Researcher: The target is a hybrid cluster protein-associated redox disulfide domain-containing protein from Desulfobacula.

Target sequence: MSGKKKQVQNRITQQMTVLDVVSTCEKTLPVFKEYDAIAGECICCKSLFESIHSVAKKYDFDLQKLLNRLNAAASSNLL

Starting nanobody, numbered sequentially along the chain: EVQLVESGGGLVQPGGSLRLSCAASGRGVSFDAVGWFRQAPGKGRELVASIIVIWDETYYPDSVEGRFTISRDNAKRMVYLQMNSLRAEDTAVYYCAAARRRPGEPSKIYWGQGTQVTVSS

In silico complex, binder last:
Amino acid sequence: MSGKKKQVQNRITQQMTVLDVVSTCEKTLPVFKEYDAIAGECICCKSLFESIHSVAKKYDFDLQKLLNRLNAAASSNLL
Amino acid sequence: EVQLVESGGGLVQPGGSLRLSCAASGRGVSFDAVGWFRQAPGKGRELVASIIVIWDETYYPDSVEGRFTISRDNAKRMVYLQMNSLRAEDTAVYYCAAARRRPGEPSKIYWGQGTQVTVSS
């Protein structure tokens, strides 16, 4: 069994809520603030308990691009 | 089991103030976010205030920004919503909500039963 070189702790998925994501890693908060400008409103204010999939659909974001940005932010400081 | 109980709703004049309280009970009660939602007749439930506990970050939609303030008392396990400069359009049932993260599963959301706020002359 090949073990991973690091424990997986930064896997943000589309089923996670905005709450799940920001609670996992504070560095994802700036990503949402960038997307607020595109959305025209505060995503954390409006969608805190909604899934990332729902947020992407609601604001017409590219879901994979959003997930990539969130995961990149969460991984910027590997513990 | 976890229970949320709201209190403090009632009838208030336009321009008035009201403070809502939410008490959380239950074994091992620890929440990662708490918030207040409201639902007016014939409308969907909308978030009006929240706190992300780990970073003590608060969020408000534009419709209530500057008028509503969420706060909490960690020692008493209480969450509050201070509502100032109330308007007729703030009339709704207000719900306390809390979320608890679970390993390997989506967060669990707990809802209170609601408290009526009516803003009328």
């Amino acid at each position: 069994m090949s073990g991973k070189k690091k424990q997986v702790q930064n896997r943000i998925t589309q089923q996670m809520t905005v709450l799940d994501v920001v609670s996992t890693c504070e560095k994802t908060l700036p990503v949402f603030k960038e997307y607020d400008a595109i959305a025209g409103e505060c995503i954390c204010c409006k969608s805190l308990f909604e899934s990332i999939h729902s947020v992407a659909k609601k604001y017409d974001f590219d879901l994979q691009k959003l997930l990539n940005r969130l995961n990149a932010a969460a991984s910027s400081n590997l513990l | 089991e976890v229970q949320l109980v709201e209190s403090g709703g009632g009838l208030v004049q336009p321009g008035g103030s009201l403070r809502l309280s939410c008490a959380a009970s239950g074994r091992g009660v620890s929440f990662d976010a708490v918030g207040w939602f409201r639902q007016a007749p014939g409308k969907g439930r909308e978030l009006v205030a929240s706190i992300i506990v780990i970073w003590d970050e608060t969020y408000y939609p534009d419709s209530v920004e500057g008028r509503f303030t969420i706060s909490r008392d960690n020692a008493k396990r209480m969450v509050y919503l201070q509502m100032n400069s109330l308007r007729a359009e703030d009339t709704a049932v207000y719900y306390c909500a809390a979320a608890r993260r679970r390993p390997g599963e989506p967060s669990k959301i707990y809802w209170g039963q609601g408290t009526q706020v009516t803003v009328s002359s």

Modeller: Every structure and binding outcome here comes from computation, not measurement.

Researcher: The first variant combines Y59D in the binder's CDR2 with S107G in CDR3. The starting design has no reliable pose, so neither old residue has known contacts. Would this count as affinity maturation?

Modeller: No, predicted affinity erodes. The variant doesn't dock convincingly either, so no contacts explain the drop.

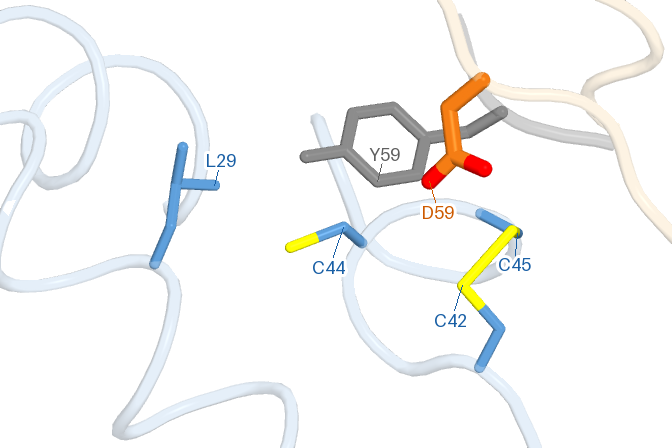
Y59D near target L29, C42, C44 and C45, with the old side chain gray, the new one orange and target residues blue. These views use one predicted model apiece and draw its polar contacts as dashes; the text follows the consensus of the predictions, so the two can differ.

Researcher: Do D32E in CDR1 and Y59W do anything to binding at all?

Modeller: Yes, they weaken it in the prediction. Both enlarge a side chain while keeping its character, but the pose remains uncertain and the cause unclear.

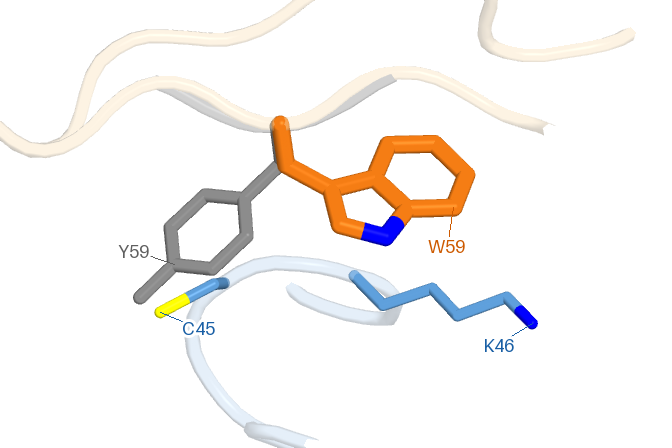
Y59W near target C45 and K46, with the old binder laid onto the new pose.

Researcher: How should I52Q with Y59F, both in CDR2, rank against the parent?

Modeller: Below it in predicted binding. One adds a polar amide and the other removes a hydroxyl. Without a trustworthy pose, I can't blame either.

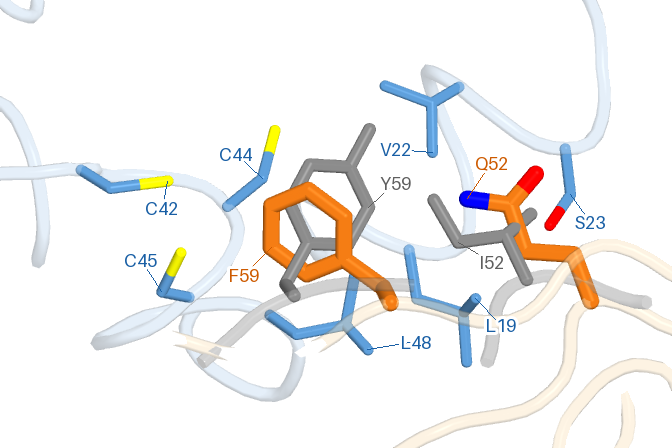
Y59F and I52Q near target L19, V22, S23, C42, C44, C45 and L48.

Researcher: If I52M were made along with A99F and R101T in CDR3, would binding suffer?

Modeller: Yes, it is expected to. The variant gains an aromatic ring and sheds a positive charge, yet still has no definite placement to interpret.

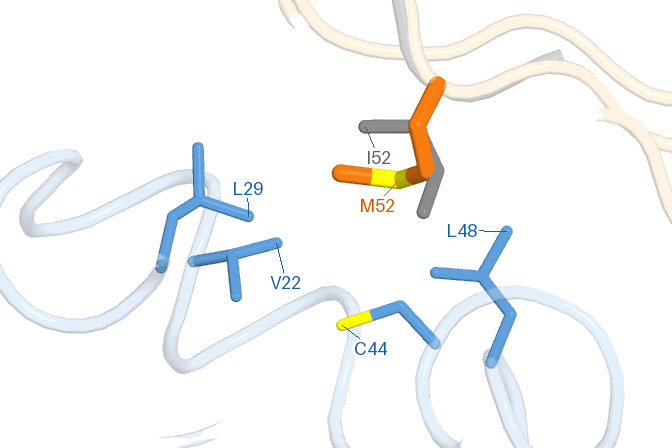
I52M near target V22, L29, C44 and L48, with the old binder laid onto the new pose.

Researcher: What does S50T in CDR2, with A97N and I109V in CDR3, do to binding?

Modeller: Nothing notable; predicted binding holds steady. With both poses uncertain, that says little about what these positions tolerate. The starting design remains the parent.

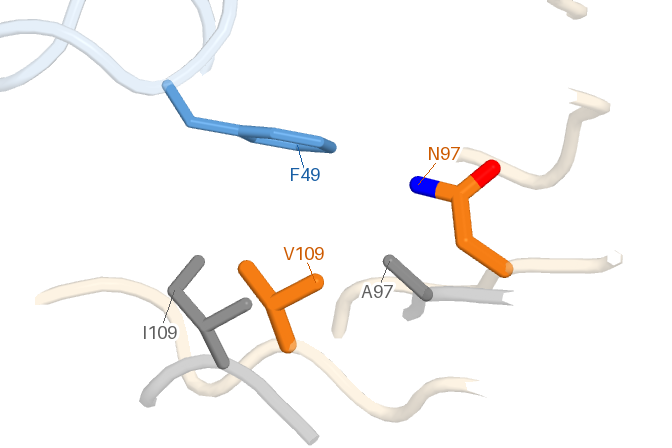
I109V and A97N near target F49.

Researcher: Would W55Y and E57M in CDR2, plus I109L, be an affinity-maturing combination? The old residues still have no assignable partners.

Modeller: Yes, predicted affinity rises sharply, and a confident pose appears. Binder Y55 lies against target V22, S23 and E26, hydrogen bonding to the backbone of V22 and E26. Binder M57 rests on target L29, and binder L109 on target F49.

Plausibly, tyrosine fits where tryptophan is too bulky, methionine suits a leucine neighbor better than a charged glutamate does, and leucine's branching suits the target's ring. The credit can't be divided, and all three carry forward.

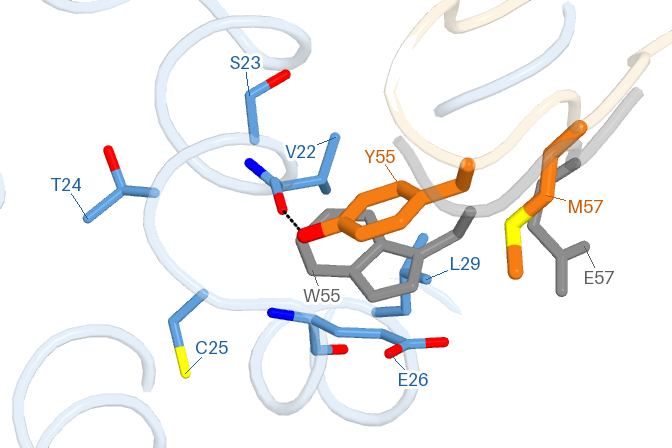
W55Y and E57M near target V22, S23, T24, C25, E26 and L29.

Researcher: In this new parent, binder Y59 touches target C44 and C45, while binder R101 lies against target D20 and forms a salt bridge with it. Do Y59F and R101E affect binding at all?

Modeller: Yes, modelled binding strengthens, and both are kept. F59 stays on the two cysteines, so the hydroxyl seems unnecessary on that largely nonpolar patch. E101 has no steady partner. Elsewhere, binder framework residue E46 gains a salt bridge to target K46 and binder I52 gains contact with target V22, while binder S50 leaves target F49.

A slight resettling of the binder may outweigh the lost bridge. Y59F also appears in an earlier losing pair, so I wouldn't credit it alone.

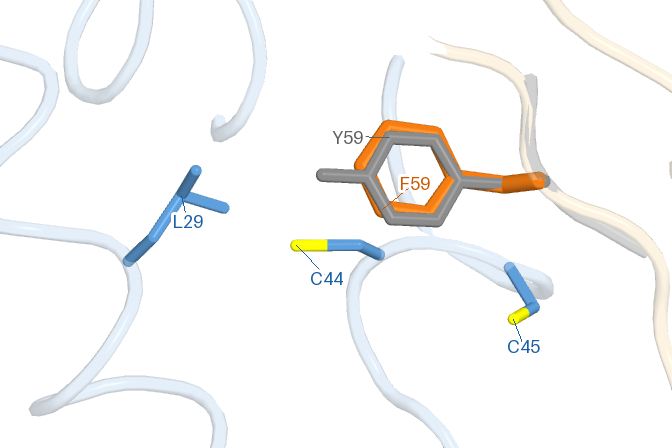
Y59F near target L29, C44 and C45.

Researcher: Where should I54A with Y55F rank? Binder I54, in CDR2, has no consistent contact, and Y55 has its packing and two backbone hydrogen bonds.

Modeller: Level with the parent in the prediction, so the parent stays. A54 makes no steady contact either. F55 loses the hydrogen bonds but still covers target V22, S23 and E26, suggesting that the ring matters more than the hydroxyl.

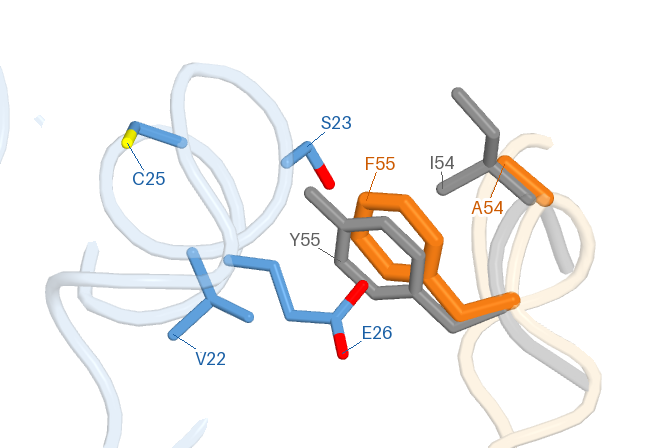
Y55F and I54A near target V22, S23, C25 and E26.

Researcher: Y55L and F59I replace the binder's ring on target V22, S23 and E26 and its ring on target C44 and C45. Would binding suffer?

Modeller: Yes, the predicted loss is large, and the pose becomes unreliable. Both replacements are hydrophobic, so greasiness alone seems insufficient. A flat ring is probably needed at one or both sites.

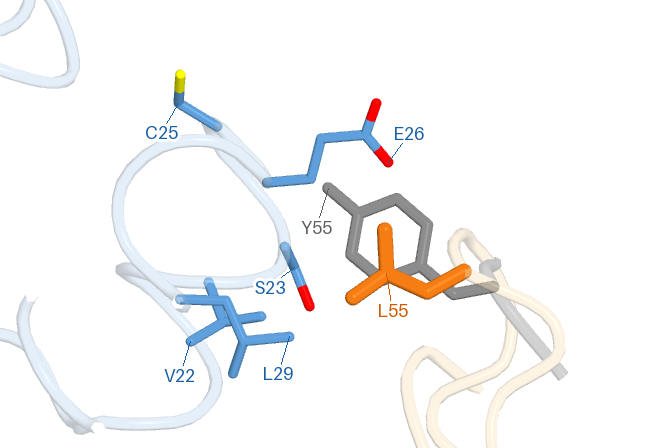
Y55L near target V22, S23, C25, E26 and L29.

Researcher: Binder I52 nestles among target L19, V22 and L48, and binder M57 meets target L29. What do I52L and M57H do?

Modeller: They greatly weaken computed binding. L52 reaches only target V22, H57 has no lasting contact, and binder Y55 stops packing against V22. Isoleucine's branching may fill that hydrophobic cluster better than leucine's, while histidine is more polar and less pliable than methionine. Either change could be responsible.

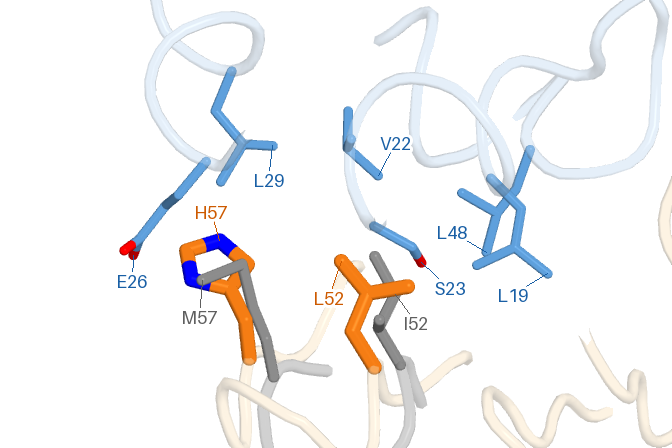
I52L and M57H near target L19, V22, S23, E26, L29 and L48.

Researcher: Would Y55L with L109V mature affinity? They alter the binder's contacts around target V22 and on target F49, respectively.

Modeller: No, predicted affinity falls steeply and no dependable pose remains. A second failure containing Y55L casts suspicion on losing that ring, although the shorter valine might also fall short of target F49.

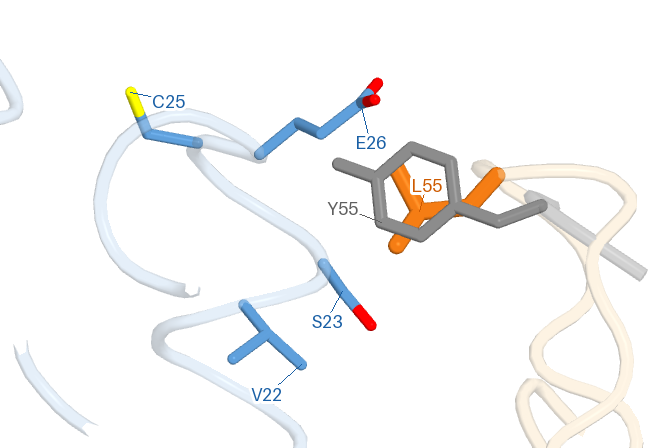
Y55L near target V22, S23, C25 and E26.

Researcher: Binder G35, in CDR1, just grazes target F49, and Y55 still lies on target V22, S23 and E26. Does G35M with Y55W make any difference?

Modeller: Yes, modelled binding is far weaker, with no credible pose. Methionine may crowd the space that target F49 occupies. Tryptophan restores the residue of the poorly docked starting design, so position 55 may have a size limit.

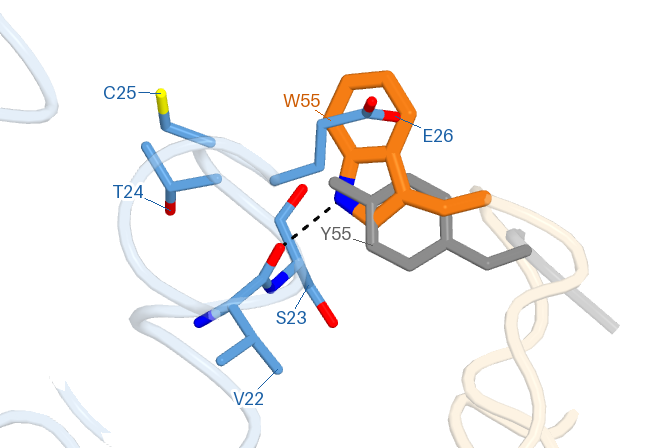
Y55W near target V22, S23, T24, C25 and E26.

Researcher: How should F59D with L109A rank? Binder F59 covers target C44 and C45, and binder L109 leans on target F49.

Modeller: Far below the parent in predicted binding, and without a settled pose. Aspartate would put a charge against the cysteines, which is costly to bury, and alanine removes most of the side chain that meets F49. Two hydrophobic contacts probably fail together.

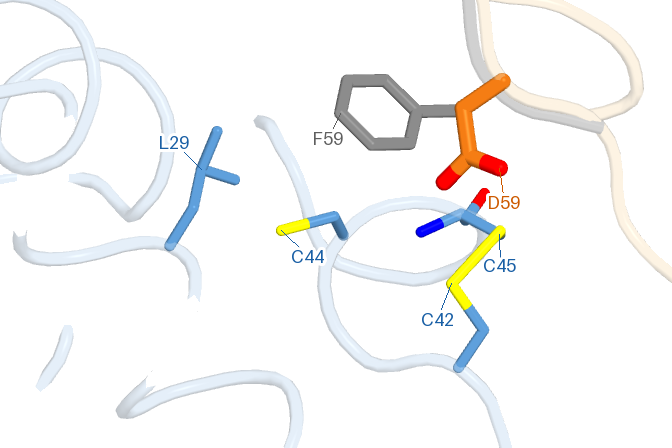
F59D near target L29, C42, C44 and C45, with the variant laid onto the parent's pose.

Researcher: Binder A33, in CDR1, touches target L19 and F49. Would binding suffer from A33G together with I52E, in the cluster of target L19, V22 and L48, and Y55N at the neighboring ring site?

Modeller: Yes, severely, in the prediction, and the binder's placement becomes uncertain. A carboxylate among hydrophobic side chains and the loss of the ring are both likely costs. They leave the effect of A33G unreadable.

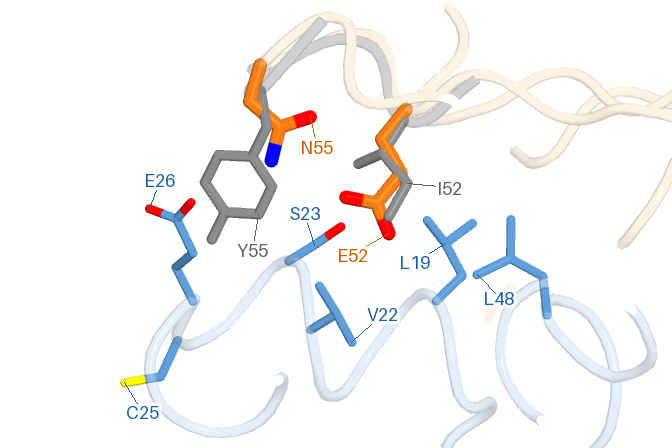
I52E and Y55N near target L19, V22, S23, C25, E26 and L48, with the variant laid onto the parent's pose.

Researcher: What do G35S and L109N do? Both binder positions face target F49, the glycine only marginally.

Modeller: They weaken predicted binding drastically, and no reliable pose survives. Both bring polar groups toward a phenyl ring that is a poor hydrogen-bonding partner. Even serine may be too large at 35, though this pair can't establish that.

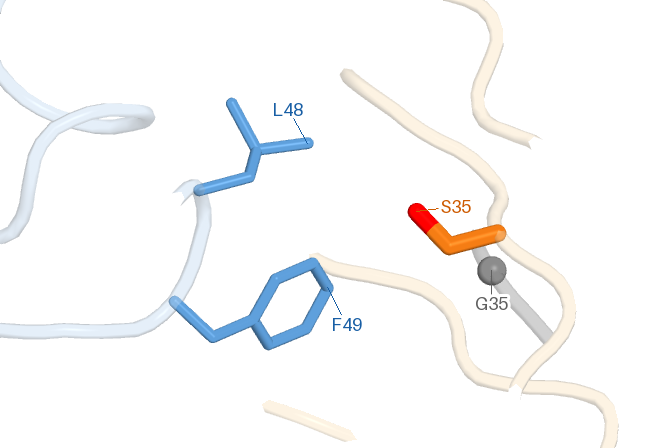
G35S near target L48 and F49.

Researcher: Binder A99 and L109 both contact target F49. Would A99L with L109I count as maturation?

Modeller: No, computed affinity drops a long way. Both new residues still touch target F49, and L99 also reaches target L19. Binder F59 picks up target L29, while binder E101 hydrogen bonds to target T17 and meets target D20. However, binder framework residue L47 loses target F49, and binder S107 loses its hydrogen bond to target D20.

The extra bulk or altered branching may shift the binder out of its best fit. New contacts need not make up for those displaced.

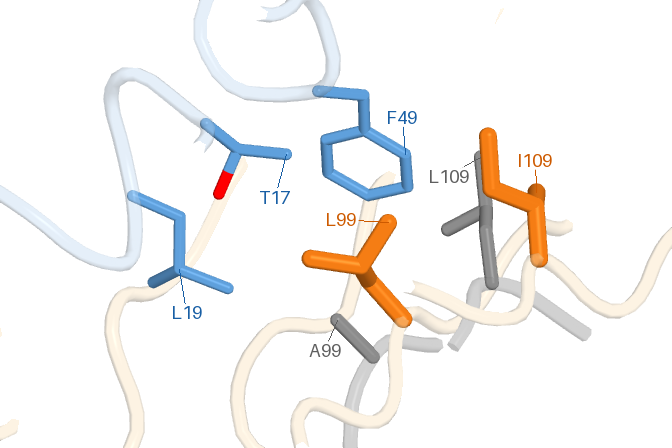
A99L and L109I near target T17, L19 and F49.

Researcher: Binder D32 only brushes target L19, while binder A33 sits against target L19 and F49. Do D32L and A33G do anything to binding?

Modeller: Yes, they strengthen it in the model, and this becomes the parent. L32 packs against target L19, while G33 keeps only faint contact with L19 and F49. Leucine is likely a better neighbor for L19 than a charged aspartate, and glycine may give it room, though neither change is isolated.

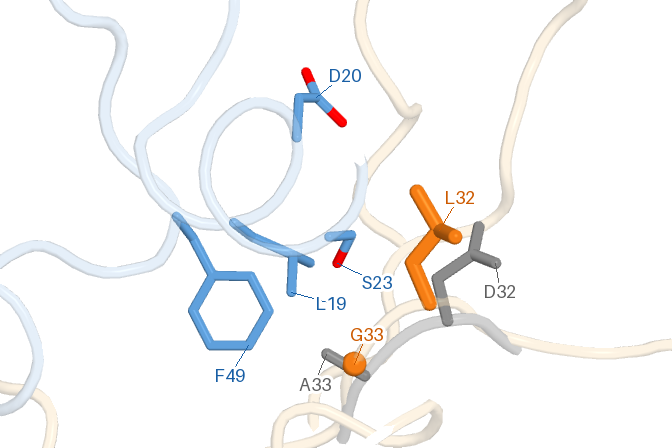
A33G and D32L near target L19, D20, S23 and F49.

Researcher: Where should G33M, G35F and A99F together rank? Both binder glycines skim target F49, G33 also skims target L19, and binder A99 rests on F49.

Modeller: Far below the parent in predicted binding, with the pose no longer trustworthy. Three small residues become large around the same target ring. They probably fill the hollow it needs.

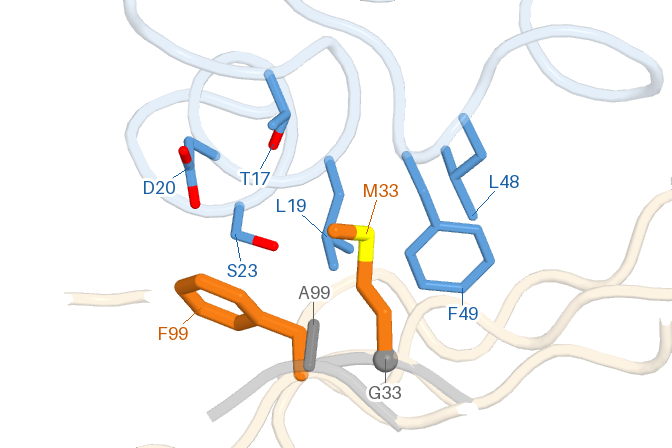
A99F and G33M near target T17, L19, D20, S23, L48 and F49, with the variant laid onto the parent's pose.

Researcher: In this parent, binder I54 contacts target S23, and binder F59 remains on target C44 and C45. Would I54T with F59L hurt binding?

Modeller: No, it is predicted to hold steady, so the parent stays. T54 only grazes target S23, and binder Y55 loses a hydrogen bond that the parent makes to the S23 backbone. L59 keeps both cysteine contacts, so position 59 apparently needs no ring. That points the earlier Y55L and F59I failure more toward position 55, although isoleucine may fit differently from leucine.

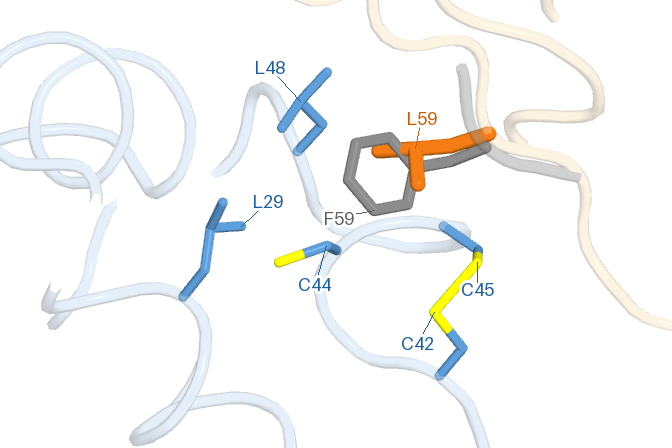
F59L near target L29, C42, C44, C45 and L48.

Researcher: Which design is best overall?

Modeller: The one carrying D32L, A33G, W55Y, E57M, Y59F, R101E and I109L. It has a confident modelled interface and is predicted to bind far better than the start.

Final sequence: EVQLVESGGGLVQPGGSLRLSCAASGRGVSFLGVGWFRQAPGKGRELVASIIVIYDMTFYPDSVEGRFTISRDNAKRMVYLQMNSLRAEDTAVYYCAAARERPGEPSKLYWGQGTQVTVSS

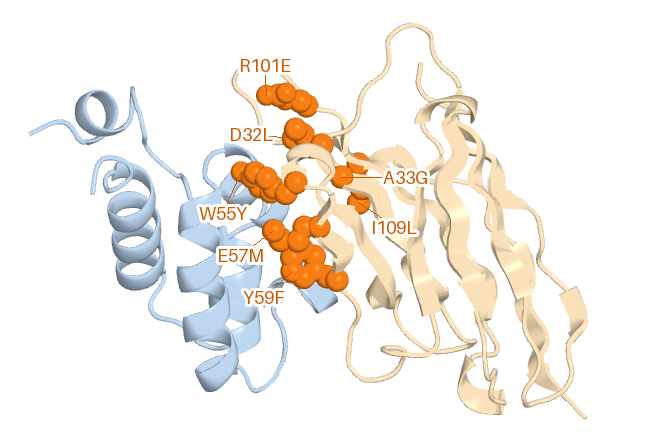
The whole final complex, with the target pale blue, the binder pale orange and side chains that differ from the start as orange spheres.

Researcher: What does this target want from a binder?

Modeller: The predictions favor a closely fitted, mostly hydrophobic surface. Target F49 is surrounded by binder F37, L47, S50, A99 and L109. The better designs have leucine at 109 and leave room with small residues at 33, 35 and 99. Target L19 meets binder L32 and I52, and that isoleucine also reaches target V22 and L48.

Binder position 55 favors tyrosine or phenylalanine against target V22, S23 and E26. Methionine at 57 suits target L29, and phenylalanine or leucine at 59 suits target C44 and C45. Position 54 appears tolerant.

The best design also retains binder P61 on target C45 and binder P106 on target Q15 and M16. Its polar links include binder E46 to target K46 and binder S107 to target D20, whereas a salt bridge from binder position 101 seems dispensable.

The predictions disfavor bulk around target F49, charged or polar replacements at binder 52, 57, 59 and 109, and tryptophan or nonaromatic residues at 55. Even swaps between leucine and isoleucine deserve caution. Since every variant combines changes, these preferences remain inferences about predicted binding.